A phenylalanine on the first helix of YigI, a bacterial acyl-CoA thioesterase, lay at the centre of this site, with the nanobody's framework and loops gathered around it.

Target: MSELFQFGKQVLASQPFSALLGTELEAFEPGKAVLTLAVRDELKQQHGFVHGGVVSYLADNALTYAGGSVLGDSVTSEYKINYLRPALGERLTARATVLSSGQKQAVCQCEVIALNNGEERLVAVAQGTISKVEGKR

Starting nanobody: QVQLQESGGGLVQAGGSLRLSCAASGNTLSNSVVGWYRQAPGKEREFVAAINRGGIATYADSVKGRFTISRDNAKNTVYLQMNSLKPEDTAVYYCASSWAKYWGQGTQVTVSS

The two are predicted to dock like this:
């Protein structure tokens, strides 16, 4: 397990909201991040789909991980998400990649996939700008 | 340039205590998850403890209840208080920040039986 991946796991463990949701880091390397979570009833909206806020959270965090892998400490400046299909299944996976990066910013994309009875379906796509955090005291 | 410097290592008898410090120059620790890692001879570097900006800490199972990580943002420093030390804790201890982008040179901890 690379030092980057191990560090990414500890960042995730230090996020109370991610711990509440049960998010796990599946893969992490320069320019790529994969986050996953198991679907449970507490994450569902009133029609039985995974709540759009959970889908958006997973995309947001994955974009920031991908950007962080090349920038270091960073935050999401902005992103846009398109919900393509209802999020149904037992597990959501967000796969993010860096499209372009400079010294202070990276543009990243993310696909959110639901695993439902052995089939994967693309349920959302996102793109965003990840900005390096300046380390002033 | 960001530099991390560990200090506080040394020789201690089993059951004893040490406090390690990780001080940063340049910038960065106050906005960073900071981790302590250790490497014993012939072994891979392993996670020990980490702390975020807000003070939320995580620990490896092998050190839970014995080690405490803390930070002093005014001093730009992270500490590892190591109590009830065992010979198995003998290793070089490193601090790392900014998604493992910056590492210190390490400080030796030796626990004698």
């Amino acid at each position: 397990m690379s030092e980057l991946f191990q560090f990414g796991k500890q960042v995730l463990a230090s996020q109370p909201f991610s711990a509440l949701l049960g998010t796990e880091l599946e893969a992490f390397e320069p320019g790529k991040a994969v986050l996953t979570l198991a679907v449970r009833d507490e994450l569902k909206q009133q029609h039985g789909f995974v709540h759009g806020g959970v889908v958006s959270y997973l995309a947001d965090n994955a974009l920031t991980y991908a950007g962080g892998s090349v920038l270091g400490d960073s935050v999401t400046s902005e992103y846009k998400i398109n919900y393509l299909r209802p999020a149904l299944g037992e597990r959501l996976t967000a796969r993010a990649t860096v499209l372009s990066s400079g010294q202070k910013q990276a543009v990243c994309q993310c696909e959110v996939i639901a695993l439902n009875n052995g089939e994967e379906r693309l349920v959302a796509v996102a793109q965003g700008t990840i900005s390096k955090v300046e380390g002033k005291r | 340039q960001v530099q991390l410097q560990e200090s506080g290592g040394g020789l201690v008898q089993a059951g004893g205590s040490l406090r390690l410090s990780c001080a940063a120059s340049g910038n960065t620790l106050s906005n960073s998850v900071v981790g302590w890692y250790r490497q014993a001879p012939g072994k891979e570097r392993e996670f020990v403890a980490a702390i975020n900006r807000g003070g939320i800490a995580t620990y490896a199972d092998s050190v839970k209840g014995r080690f405490t990580i803390s930070r002093d943002n005014a001093k730009n420093t992270v500490y590892l208080q190591m109590n009830s030390l065992k010979p198995e804790d003998t290793a070089v201890y490193y601090c790392a920040s900014s998604w493992a982008k910056y590492w210190g040179q390490g400080t030796q901890v030796t626990v004698s039986s």

The structures and binding changes described here were computed, and none was observed experimentally. Numbering runs sequentially along each chain, without an antibody scheme.

That phenylalanine, F7, met the binder's V33, Y37, A96 and A100. Beside it, W99 of CDR3 lay against a largely nonpolar patch of the target, while binder serines S32 and S98 hydrogen-bonded to the target's loop residue D73. Each variant was compared with the baseline, the best design up to that point. All mutations were in the binder.

The first variant combined S97->R and W99->N in CDR3. S97 had only grazed F7, whereas W99 had touched the target's G8, V11, F28, Y65, G72 and D73. Predicted affinity fell sharply, and no reliable pose emerged. A small polar amide probably could not replace the indole, although the bulky arginine may also have interfered.

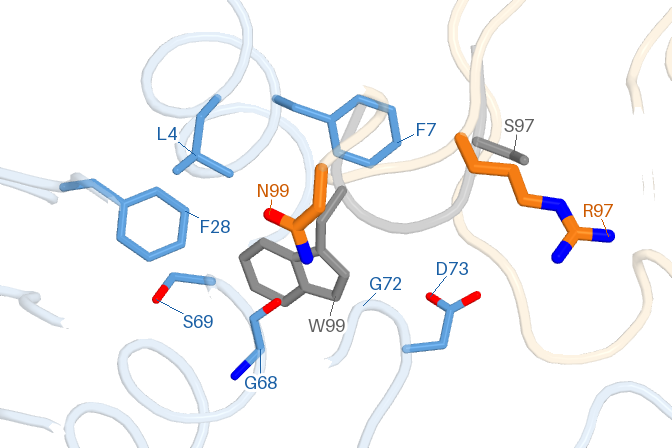
W99->N and S97->R laid onto the earlier pose near target F7, F28 and D73, with old side chains gray, new ones orange and target residues blue. In every panel, a dashed line is a polar contact in that particular model; the description keeps to bonds found in a majority of the models.

Next came S30->G in CDR1, where the serine brushed target K136, and A100->P in CDR3, where the alanine rested on F7. This variant ranked lower and could not be placed with confidence. Glycine loosens a backbone and proline constrains it, so either might have disturbed its loop.

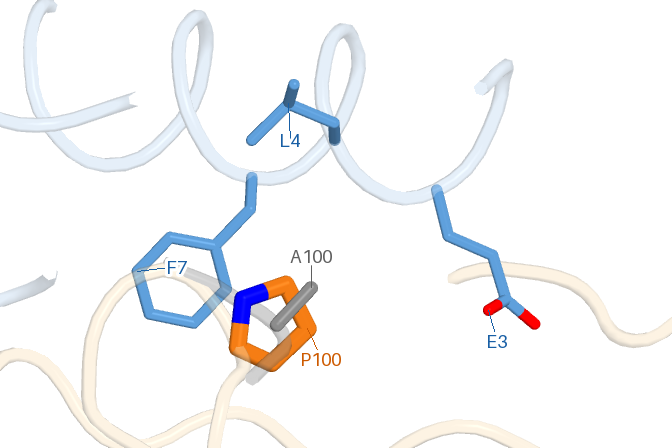
A100->P beside target E3, L4 and F7.

S97->A and A100->S changed two residues near F7, the first only marginally in contact. The modelled interface deteriorated. Both replacements kept their relationship to F7, and binder W99 even gained contacts, so the contact pattern offered little explanation. A hydroxyl at 100 may have suited the aromatic ring less than a methyl did.

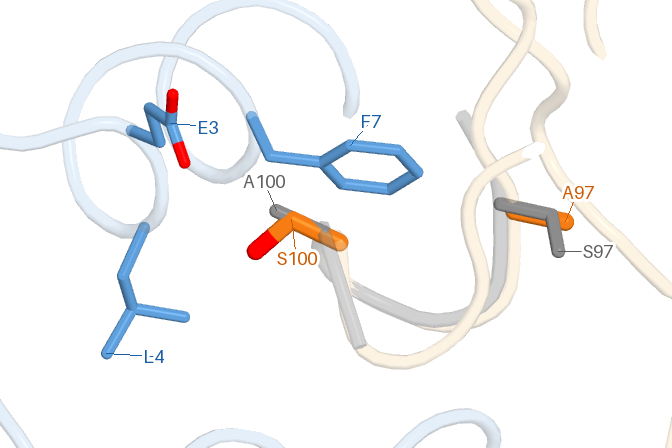
A100->S and S97->A near target E3, L4 and F7.

In CDR1, N31->Y replaced a residue lying on target V133, and V33->T one lying on F7 and V11. Predicted affinity was essentially unchanged. The tyrosine reached both V133 and G135, and threonine, shaped much like valine, kept the same partners. Small losses elsewhere may have offset any gain, and neither mutation was kept.

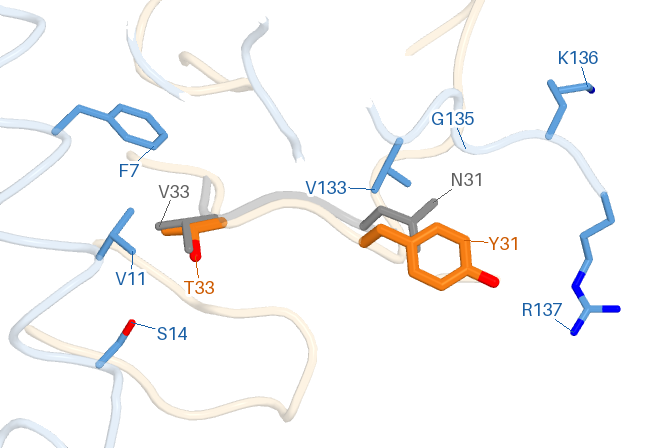
N31->Y and V33->T with target F7, V11, V133 and G135.

S97->A, at the edge of F7, was then paired with S98->T, at a serine hydrogen-bonded to D73. The variant ranked far lower, with no dependable pose. Since A97 had earlier been compatible with a pose, suspicion fell on the threonine, whose branched side chain may have fitted poorly beside D73.

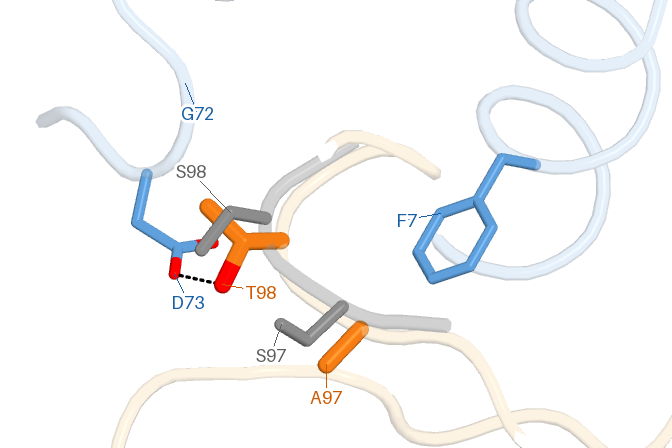
S98->T and S97->A near target F7, G72 and D73.

W99->M exchanged the indole on the nonpolar patch, while A100->L enlarged its neighbour on F7. The ranking hardly moved. Methionine touched F7, V11, F28 and G72, leucine reached E3 as well as F7, and binder S98 lost its hydrogen bond to D73. Two flexible hydrophobic side chains seemed able to cover for the tryptophan together, but the baseline stayed.

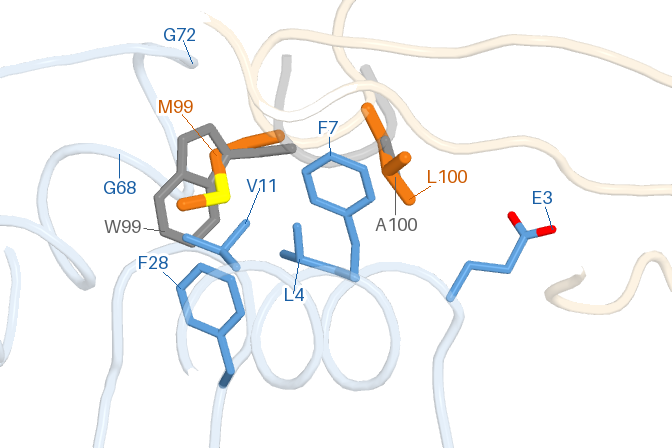
W99->M and A100->L against target E3, F7, V11 and F28.

A50->H altered a CDR2 alanine touching target Q10, and S98->D the serine bonded to D73. Predicted affinity rose, and both mutations entered the baseline. H50 lay against F7 as well as Q10. D98 hydrogen-bonded to the backbone of D73 and formed a salt bridge with target K132, which plausibly outweighed having two carboxylates close together. Binder W99 also picked up L4 and F7. The two mutations' shares of the gain could not be separated.

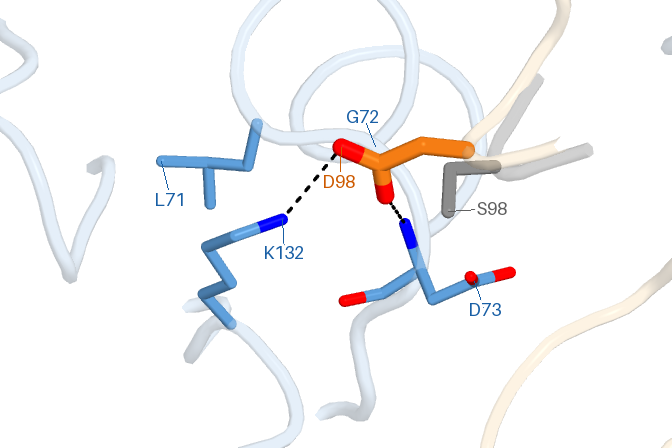
S98->D among target L71, G72, D73 and K132.

On this baseline, N27->D changed a CDR1 residue just skimming target G135, and A100->N one now touching E3 and F7. The modelled interface deteriorated. D27 gained a hydrogen bond to the backbone of K136, but N100 retained only F7, and binder V33, Y37 and N52 each lost contact with part of the helix. As with serine, a polar group at 100 may have been unwelcome.

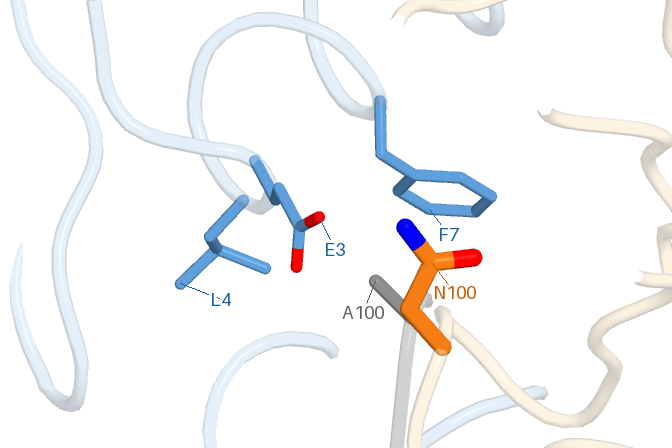
A100->N next to target E3, L4 and F7.

V33->F enlarged the residue on F7 and V11, and D98->L replaced the partner of K132 and the D73 backbone. Predicted affinity dropped steeply, and the complex had no convincing arrangement. Leucine could make neither of those polar interactions, and phenylalanine may have crowded the helix.

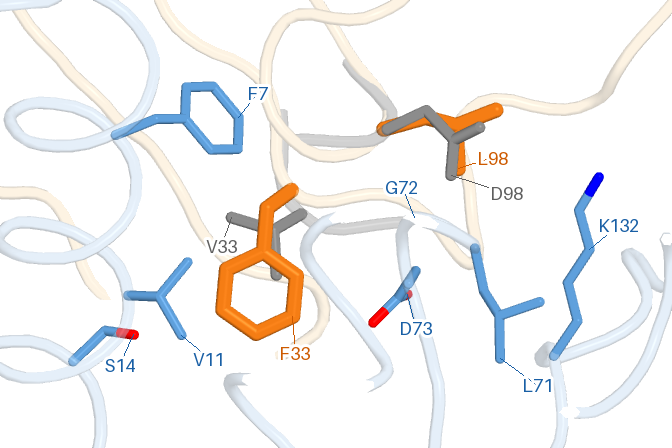
V33->F and D98->L with target F7, V11, D73 and K132.

Two phenylalanines followed: I56->F in CDR2, where isoleucine touched target S14 and P16, and W99->F on the nonpolar patch. This variant ranked much lower. F56 kept its partners, while F99 held most of the patch, gaining G68 but losing L4 and D73. Those modest shifts hardly explained so large a fall. Given the methionine result, size alone was not the answer, and a rigid ring at either position may have fitted awkwardly.

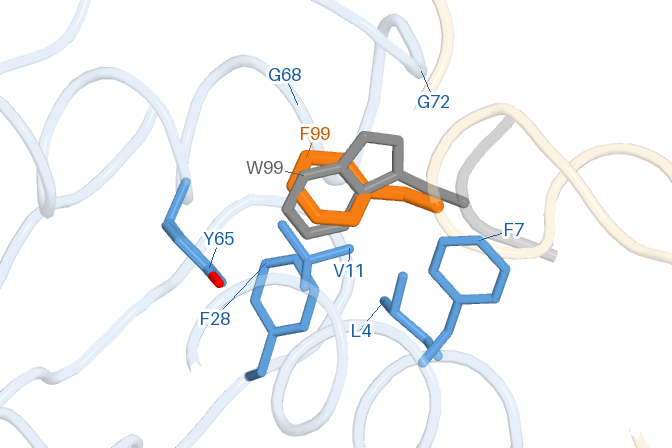
W99->F against target L4, F7, V11, F28 and Y65.

T28->K replaced a CDR1 contact with G135, and H50->F the ring on F7 and Q10. The modelled interface was about as good as before, so the baseline stood. K28 touched target K136 instead, and F50 extended to V11 and S14, while binder W99 lost F7. Position 50 apparently accepted either ring.

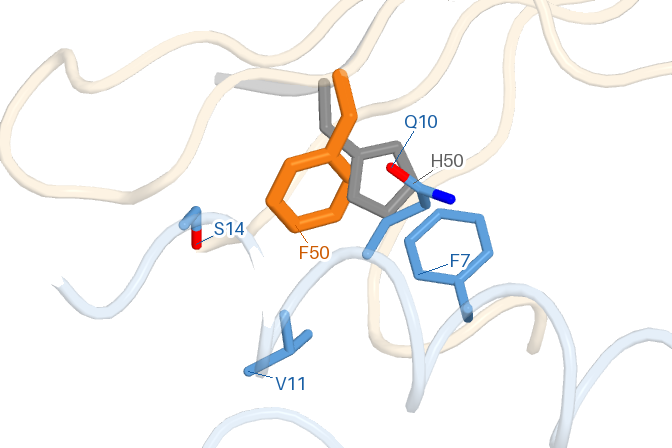
H50->F alongside target F7, Q10, V11 and S14.

N27->Y and R53->W put aromatics at two lightly engaged positions, N27 near G135 and the CDR2 arginine near the target's S74, V75 and V133. The variant ranked higher and became the baseline. Y27 lay on G135 and hydrogen-bonded to D73, while W53 settled on the two valines. Binder R45 and W103 gained hydrogen bonds to Q6 and E3, although N52 and I56 let go of S14. Tyrosine's reach and tryptophan's nonpolar face both offered plausible reasons for the gain.

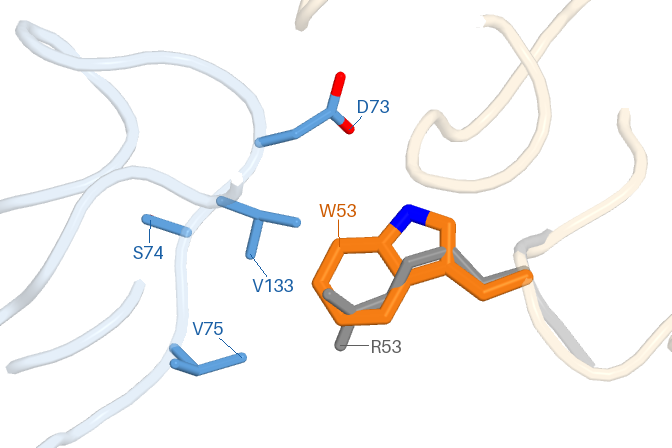
R53->W near target D73, S74, V75 and V133.

Within CDR1, S32->M replaced a hydrogen-bond donor to D73, and G35->A added a methyl where glycine had scarcely met F7. The modelled interface deteriorated badly. A35 did contact F7, but M32 only brushed D73, and binder Y27 lost its bond to that aspartate too. Depriving the carboxylate of these partners was the likely cost.

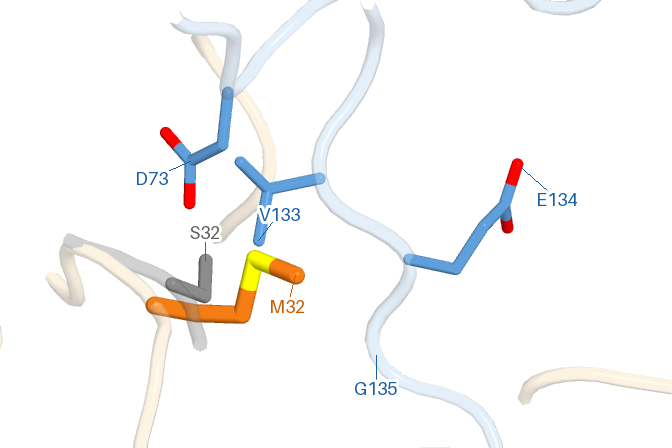
S32->M with target D73, V133, E134 and G135.

S32->D changed the same D73 partner, alongside T58->K at a CDR2 threonine resting on target S14. Predicted affinity fell a long way, and no trustworthy pose was found. An aspartate at 32 would presumably have faced D73 with a like charge and no hydroxyl to donate, though the long lysine could have contributed.

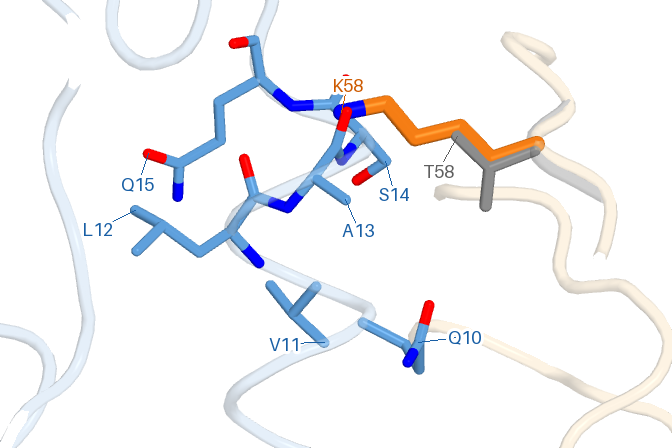
T58->K laid onto the earlier pose near target Q10, A13, S14 and Q15.

S32->F and D98->W placed large rings at the serine bonded to D73 and the aspartate linking its backbone with K132. The ranking was far lower, again without a credible pose. The pair probably removed polar interactions while overfilling the space around D73.

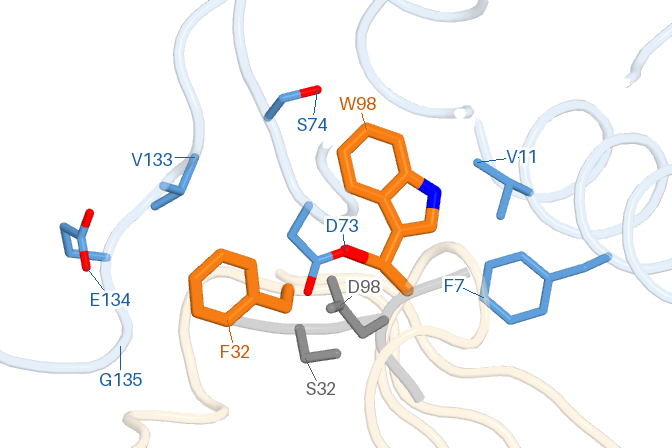
D98->W and S32->F around target D73, S74 and V133.

Y27->N and H50->A restored two starting residues, removing the tyrosine on D73 and G135 and the histidine on F7 and Q10. Predicted affinity fell markedly. N27 still touched G135 but no longer bonded to D73, A50 only just reached Q10, and the backbone of binder V33 lost its bond to D73. At least one of the two rings therefore seemed important, though the pairing left open which.

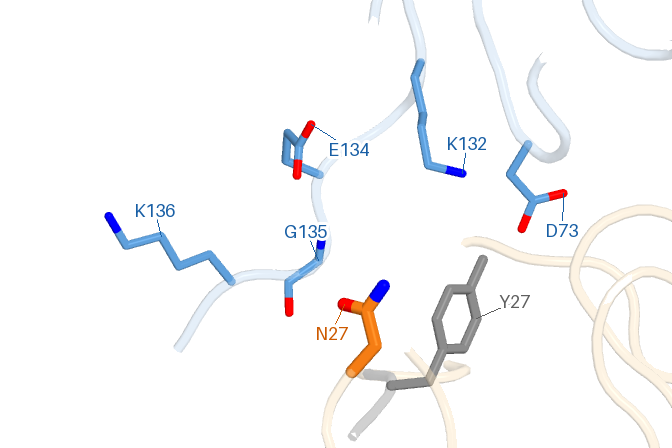
Y27->N near target D73, K132, G135 and K136.

The best design overall carried N27->Y, A50->H, R53->W and S98->D. It ranked far higher than the start, and its interface was predicted with confidence.

Final nanobody: QVQLQESGGGLVQAGGSLRLSCAASGYTLSNSVVGWYRQAPGKEREFVAHINWGGIATYADSVKGRFTISRDNAKNTVYLQMNSLKPEDTAVYYCASDWAKYWGQGTQVTVSS

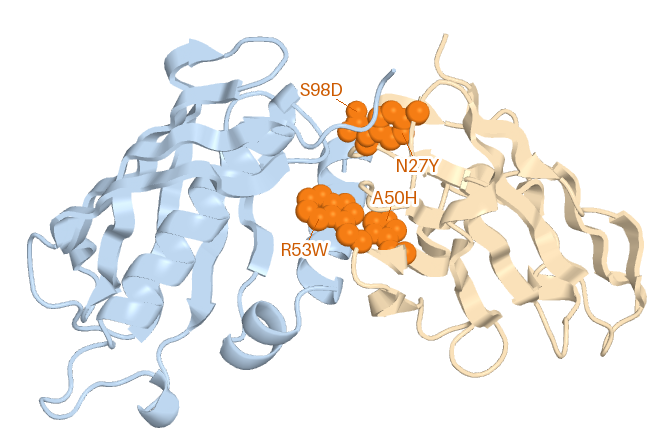
The whole final complex, with the target pale blue, the binder pale orange and side chains that differ from the start as orange spheres.

For this target, the predictions favored nonpolar cover on the first helix and a polar network around D73. On the helix side, that meant tryptophan at binder position 99, a valine-sized residue at 33, histidine or phenylalanine at 50, and alanine at 100, with methionine at 99 and leucine at 100 tolerated as a pair. Around D73, they favored a small serine at 32, a tyrosine reaching in from 27, and an aspartate at 98 bridging to K132. Tryptophan at 53 appeared to suit the target's V75 and V133.

The changes to avoid, with the caveat that each was tested alongside another, were bulk or negative charge at 32, branched or large hydrophobic side chains at 98, asparagine or phenylalanine at 99, and polar residues or proline at 100.